A tyrosine sits on a strand of arsenate reductase, beside a helix, with acidic, basic and nonpolar side chains around it. This patch is the site for our binder, a 122-residue nanobody.

Target sequence: MEIWINPACSKCRSAISLLDAEGADYTVRRYLEDVPSEDEIRAVLDRLGLEPWDITRTQEAAAKELGLKEWAREAGSRDRWVKALAAHPKLIQRPIITAEDGTAVVARTDEAVRDALSR

Starting nanobody: EVKLVESGGGLVQPGGSLRLSCAASGFTFSLEYAAWYRQTPGKQRDLVADIFGDGEPKYGDSVKGRFTISRDNTKNTVYLQMNSLKPEDTAVYYCTAWVEFGGGRGKFRRSWGQGTQVTVSS

Co-folded model of the target and the binder:
């Protein structure tokens, strides 16, 4: 099990607290320090079963600067969105847990964290 | 190959004090997350205290004001100062920390110590 976190994020702290209380074994990726490549982002999106715009934090300054609200959300635009996430990792929604079965979830609730543990 | 080793546990009378230490052996100079948990038989581990990044320490409600967590990154050691001990503080105390791995900064493995017994009894 791997978790992508930002220590400043309260949802990340909640997820860690729950994993620790359950005695889970996990590894941590601080994705703002160890920035994911485009290929790693594509891989995590495949494990999530989501599109890049589904995990984009549109309230970030970079999102407004790039005009992400105007970008098409379709297959032809996917590579452009992935490049934006790799160039601006603050845009990536967190935490993301990759479960033992290789699937992933955006774990922003206790229920989502417990779901990841059961997989 | 980092090991966390707790020490400083033992038998103490109610109202007494103990200082637990958790030393990280191996090559680790930045403990981004460190915590103490405690466990009684048949129950889940309960958070006692943690330190996360540059943020303020957090404490479990039953120990707040009595216990203090601290760390010394130059010695790779985490401490728990326990004052005004009560019989209900009797438990095995575990330290945990994120230990850097893979040669890259920003990747950590969660590691646990083996635990140290604290017994508060007259």
């Amino acid at each position: 099990m791997e978790i992508w976190i930002n220590p400043a994020c309260s949802k990340c702290r909640s997820a860690i607290s729950l994993l620790d209380a359950e005695g889970a074994d996990y590894t941590v990726r601080r994705y703002l320090e160890d920035v994911p490549s485009e290929d790693e982002i594509r891989a995590v999106l495949d494990r999530l079963g989501l599109e890049p715009w589904d995990i984009t934090r549109t309230q970030e300054a970079a999102a407004k600067e790039l005009g992400l609200k105007e970008w098409a959300r379709e297959a032809g635009s996917r590579d452009r969105w992935v490049k934006a996430l790799a160039a601006h990792p603050k845009l990536i929604q967190r935490p993301i847990i990759t479960a033992e079965d290789g699937t992933a979830v955006v774990a922003r609730t206790d229920e989502a964290v417990r779901d990841a543990l059961s997989r | 190959e980092v090991k966390l080793v707790e020490s400083g546990g033992g038998l103490v009378q109610p109202g007494g004090s103990l200082r637990l230490s958790c030393a990280a052996s191996g090559f680790t100079f930045s403990l981004e997350y460190a915590a103490w948990y405690r466990q009684t038989p048949g129950k889940q581990r309960d958070l006692v205290a943690d330190i996360f990044g540059d943020g303020e320490p957090k404490y479990g409600d039953s120990v707040k004001g009595r216990f203090t967590i601290s760390r010394d990154n130059t010695k790779n050691t985490v401490y728990l100062q326990m004052n005004s001990l009560k019989p209900e503080d009797t438990a095995v105390y575990y330290c945990t920390a994120w230990v850097e791995f893979g040669g890259g900064r920003g990747k950590f493995r969660r590691s646990w110590g083996q635990g140290t017994q604290v017994t508060v009894s007259s």

All structures and effects on binding here are computed, not measured. Numbering runs sequentially along each chain and follows no antibody scheme.

## Mutant 1: E32G/R110W

The binder's Glu32, in CDR1, forms a salt bridge with target Arg30. Its Arg110, in CDR3, pairs with the target's Asp20 and Asp25, hydrogen-bonds to the Ala24 backbone and rests against Tyr26. What happens with glycine and tryptophan in their places?

Result: The mutant ranks far worse, with no reliable pose. Lost charge pairing may contribute, but we cannot separate the replacements.

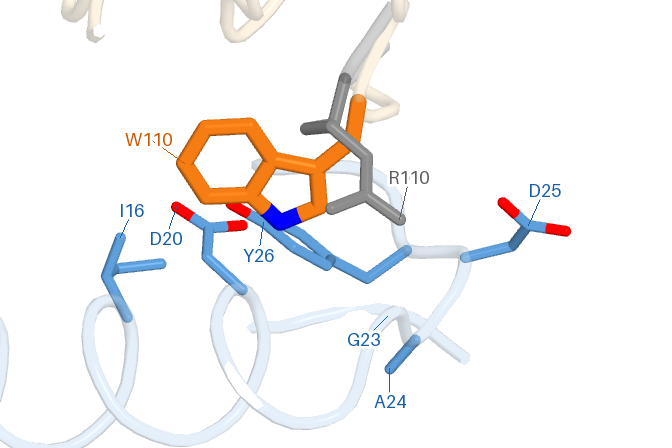
R110W laid onto the earlier pose near target Asp20, Asp25 and Tyr26, with the old side chain gray, the new one orange and target residues blue. Only one of the repeated predictions is pictured each time, with dashes for its possible hydrogen bonds; the text goes by what most predictions agree on, which may be fewer bonds.

## Mutant 2: R105N/R110E

In CDR3, Arg105 only grazes target Asp34, while Arg110 pairs with target Asp20 and Asp25. What if the first loses its charge and the second reverses it?

Result: Predicted binding is far weaker, and the complex cannot be placed with confidence. Glutamate plausibly repels the aspartates, though R105N may also matter.

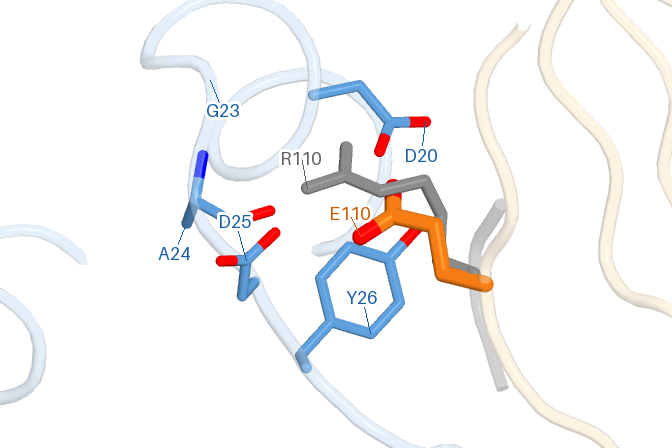
R110E laid onto the earlier pose, beside target Asp20, Asp25 and Tyr26.

## Mutant 3: G106Q

Gly106 in CDR3 shares a backbone hydrogen bond with target Arg30. How does a polar side chain fare here?

Result: The modelled interaction gets weaker. Gln106 merely brushes target Val28, Arg30, Glu33 and Asp34. The backbone bond is gone, as is the salt bridge from binder Lys107 to target Asp34, and glutamine seems to offer little in return.

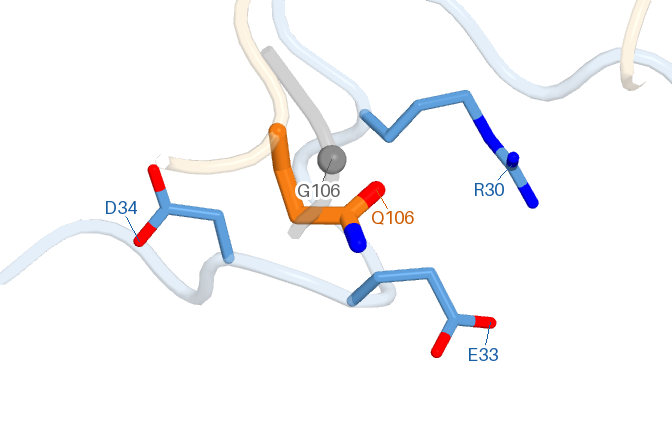
G106Q with target Arg30, Glu33 and Asp34.

## Mutant 4: R109H/R110W

Arg109 in CDR3 skims target Tyr26 and Thr27, and its neighbor Arg110 reaches the target's aspartates. What do rings at both positions do?

Result: They are expected to reduce affinity sharply, and no dependable pose emerges. Suspicion falls on R110W, shared with mutant 1, although it is never tested alone.

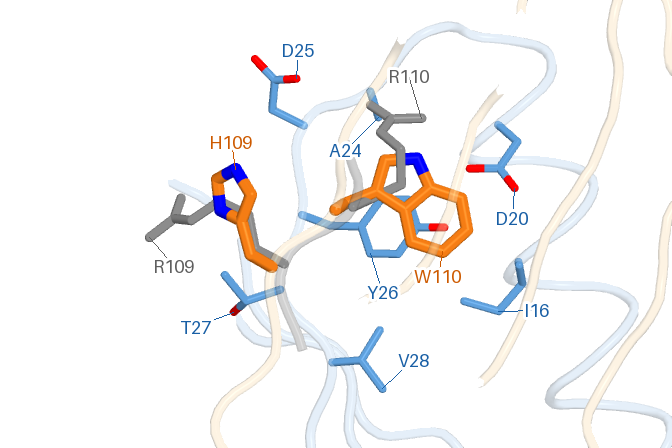
R109H/R110W laid onto the earlier pose, near target Asp20, Asp25, Tyr26 and Thr27.

## Mutant 5: E32L

Suppose binder Glu32, the partner of target Arg30, becomes a nonpolar leucine. How much is that salt bridge worth?

Result: The ranking hardly moves. Leu32 lies against target Pro7 and Arg30, so nonpolar contact may make up for the charge pair.

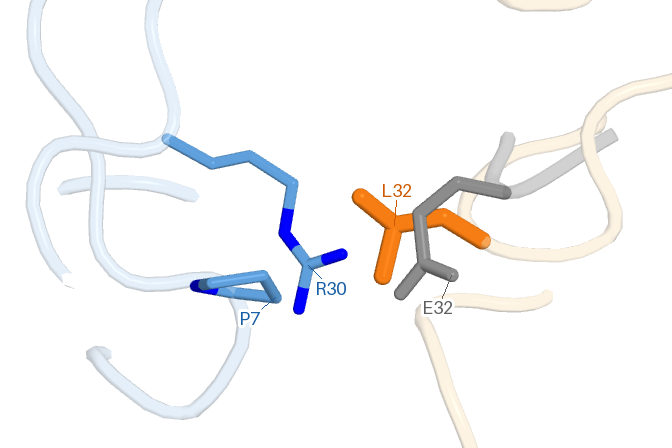
E32L with target Pro7 and Arg30.

## Mutant 6: K58D/G106I

Lys58 in CDR2 sits near the similarly charged target Arg13, and binder Gly106 bonds to the backbone of target Arg30. What would you expect from an acid at 58 and a branched side chain at 106?

Result: The mutant is predicted to bind far more weakly. Aspartate ought to complement Arg13, and isoleucine may strain the loop, but without a trustworthy pose the cause stays open.

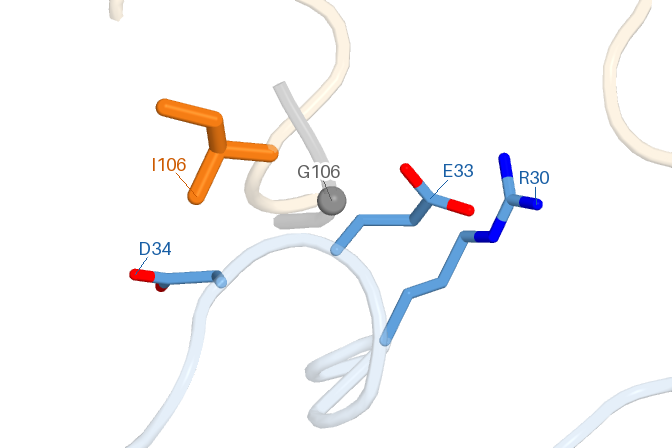
G106I with target Arg30, Glu33 and Asp34.

## Mutant 7: R109F

Binder Arg109 makes only glancing contact with target Tyr26 and Thr27. Does an aromatic ring change anything?

Result: Predicted binding stays about level. Phe109 touches the same residues just as lightly, suggesting that this side chain contributes little.

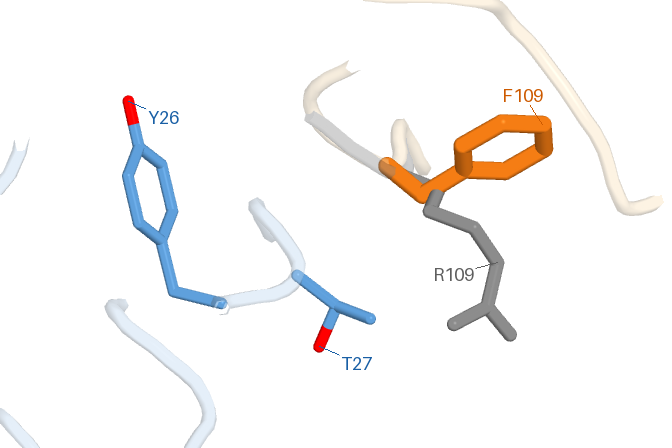
R109F with target Tyr26 and Thr27.

## Mutant 8: E56Y

Glu56 in CDR2 scarcely reaches target Arg13. What does the larger tyrosine do?

Result: It ranks about the same. Tyr56 also stays at the fringe of Arg13, probably too peripheral to matter. The starting design remains the running best.

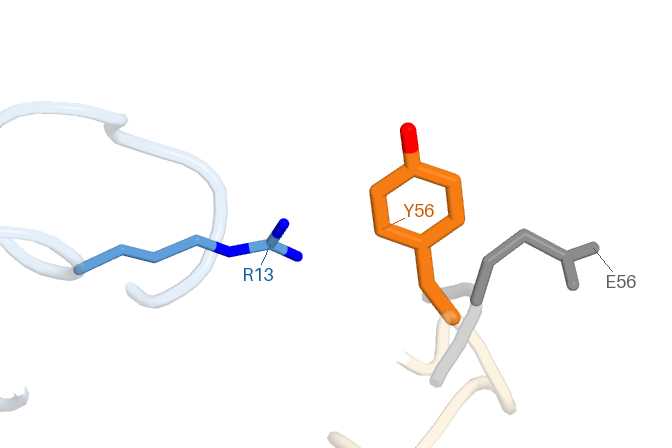
E56Y with target Arg13.

## Mutant 9: R110N

Now binder Arg110 alone changes, to a short, neutral asparagine. Given its salt bridges to target Asp20 and Asp25, which way does this go?

Result: The mutant is predicted to bind far more tightly and becomes the running best. Asn110 hydrogen-bonds to the backbones of target Ala24 and Tyr26, rests on Tyr26 and pairs with it main chain to main chain. Elsewhere, binder Tyr33 gains packing with target Asp20, while framework Tyr37 meets target Ala21 and bonds to the Ser17 backbone.

The small amide probably lets the binder settle closer to both strand and helix, outweighing the lost salt bridges. Their loss alone therefore seems insufficient to explain mutants 1, 2 and 4.

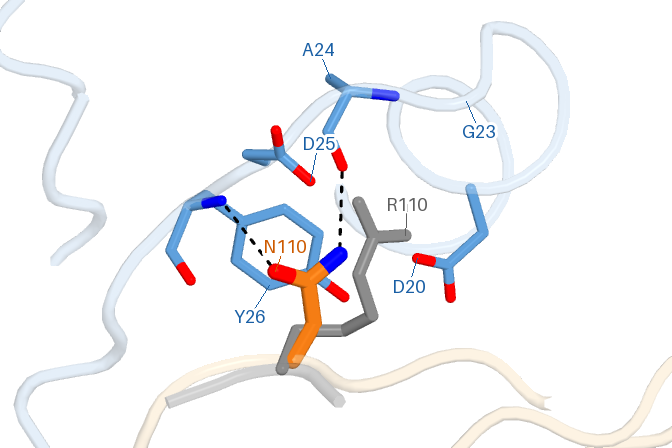
R110N with target Asp20, Ala24, Asp25 and Tyr26.

## Mutant 10: G106L

With Asn110 carried forward, binder Gly106 still bonds to the backbone of target Arg30. What does leucine do here?

Result: The modelled interaction is about as strong as before. The backbone bond and binder Lys107's salt bridge disappear, as with glutamine, but Leu106 leans on target Asp34. That packing, or the support of Asn110, may cushion the loss. Glycine stays.

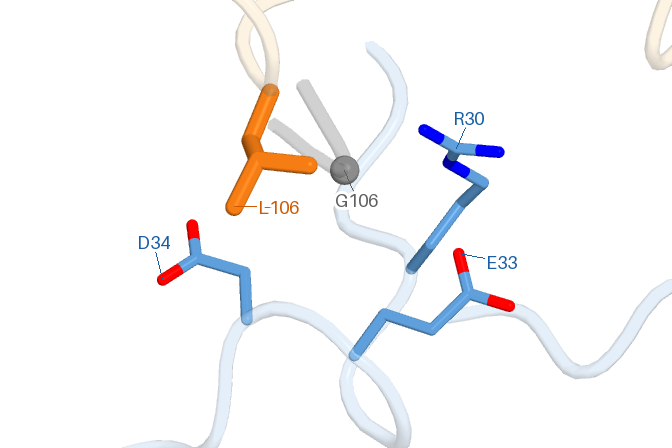
G106L with target Arg30, Glu33 and Asp34.

## Mutant 11: F108Y

Phe108 in CDR3 lies against target Val28 and Arg30 and shares a backbone hydrogen bond with Val28. Does an added hydroxyl matter?

Result: Expected affinity is essentially unchanged, and phenylalanine stays. Tyr108 keeps the same contacts, so the ring and backbone appear to do the work.

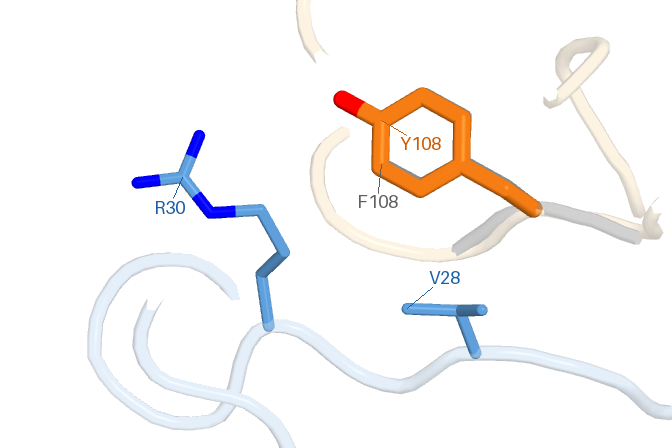
F108Y with target Val28 and Arg30.

## Mutant 12: W98I/N110M

Trp98 in CDR3 nestles among target Ile5, Ile16, Tyr26 and Val28 and hydrogen-bonds to Tyr26. Binder Asn110 holds the target backbone nearby. How do aliphatic replacements compare?

Result: The pair ranks far worse and yields no credible pose. Losing the broad ring, the amide's hydrogen bonds, or both could be responsible.

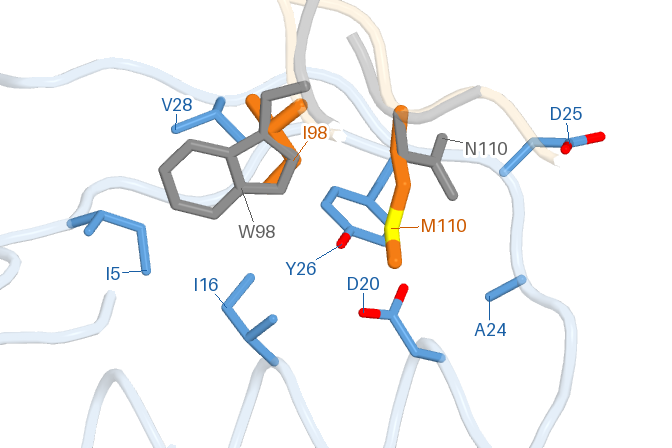
W98I/N110M laid onto the earlier pose, among target Ile5, Ile16, Ala24, Tyr26 and Val28.

## Mutant 13: W98M

What if binder Asn110 stays and only Trp98 changes, offering flexible methionine to that same nonpolar patch?

Result: This is predicted to weaken binding greatly. Met98 reaches target Ile16 and Val28 but loses Ile5 and Tyr26, and the binder's Tyr33 and Tyr37 lose some packing on the helix. Tryptophan's breadth and hydrogen bond seem to steady the wider interface.

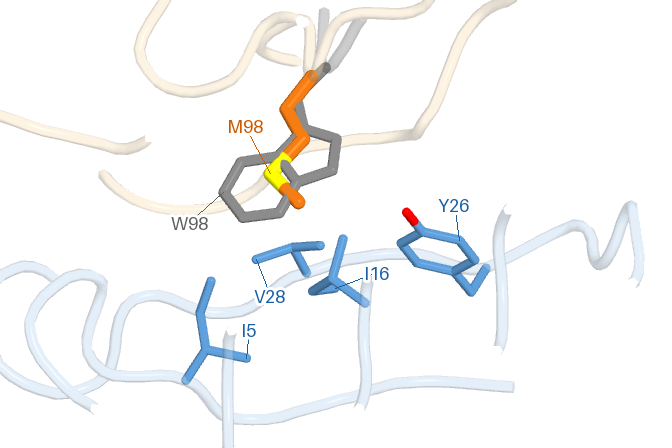
W98M with target Ile5, Ile16, Tyr26 and Val28.

## Mutant 14: F52L/R105P

In the running best, Phe52 in CDR2 contacts target Pro7, Arg13 and Ile16, and binder Arg105 forms a salt bridge with target Glu33. What follows from a smaller leucine and a rigid proline?

Result: The modelled interaction gets stronger, making this the running best. Leu52 keeps Pro7 and Arg13, while Pro105 just brushes target Asp34. Binder Trp98 and Lys107 gain packing with target Pro7 and Arg29 respectively, though binder Tyr33 lets go of target Asp20. Leucine may make room for Trp98 and proline may stiffen CDR3, but neither can be credited alone.

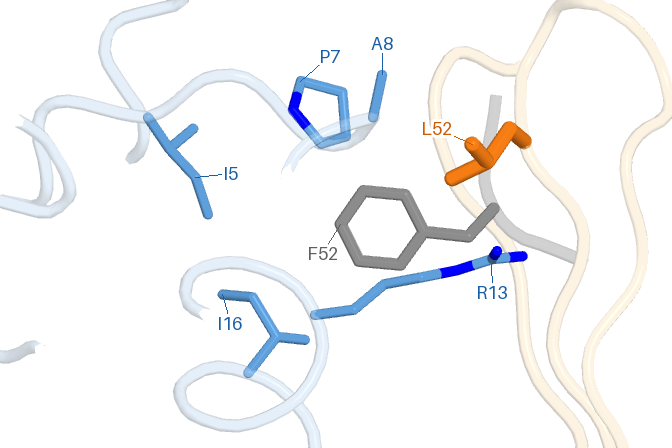
F52L with target Pro7, Arg13 and Ile16.

## Mutant 15: G55M/K107R

Gly55 in CDR2 has no lasting target contact, while Lys107 in CDR3 pairs with target Asp34 and lies against Arg29. What does longer reach at both positions bring?

Result: The ranking is much the same, so neither replacement is kept. Met55 meets target Arg13, and Arg107 adds a salt bridge to target Glu40. Binder Tyr33 regains its bond to target Asp20, but Trp98 loses target Pro7, so gains and losses may cancel.

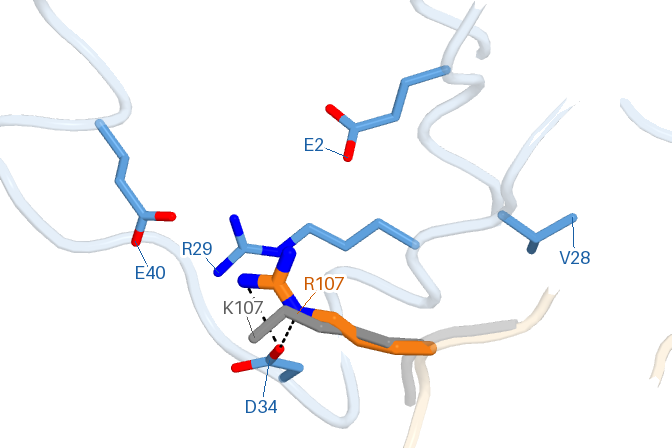
K107R with target Arg29, Asp34 and Glu40.

## What does this target want?

The best design overall carries F52L/R105P/R110N. It ranks far better than the start, with a confidently predicted interface.

Final nanobody: EVKLVESGGGLVQPGGSLRLSCAASGFTFSLEYAAWYRQTPGKQRDLVADILGDGEPKYGDSVKGRFTISRDNTKNTVYLQMNSLKPEDTAVYYCTAWVEFGGGPGKFRNSWGQGTQVTVSS

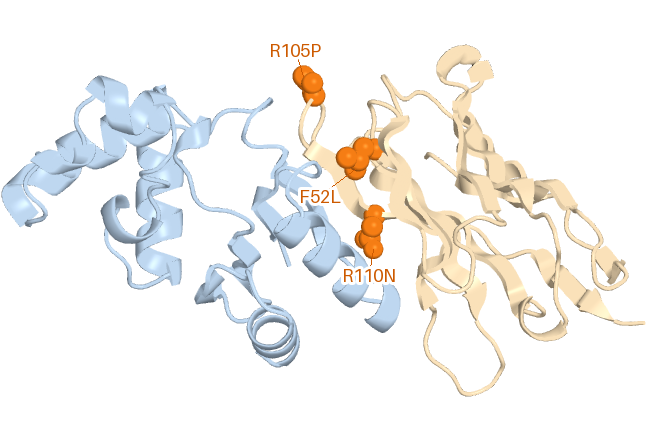
The final complex, with the target pale blue, the binder pale orange and side chains that differ from the start as orange spheres.

The predictions favor a CDR3 that follows the target's strand backbone to backbone, with binder Gly106, Phe108 and Asn110 meeting target Arg30, Val28 and Tyr26. They prefer a short amide at binder position 110 and tryptophan at 98 over the nonpolar patch, and accept either phenylalanine or tyrosine at 108. Leu52 and Pro105 are favored as a pair. Around this core, binder Tyr37 holds the helix and Lys107 pairs with target Asp34.

The replacements tried at binder positions 32, 55, 56, 107 and, alone, 109 offer no predicted gain. The models argue against a smaller side chain at 98 and glutamine at 106. Less certainly, since these come only in pairs, they disfavor tryptophan, glutamate or methionine at 110, and K58D/G106I. At this site, close fit and backbone hydrogen bonds appear to count for more than extra salt bridges.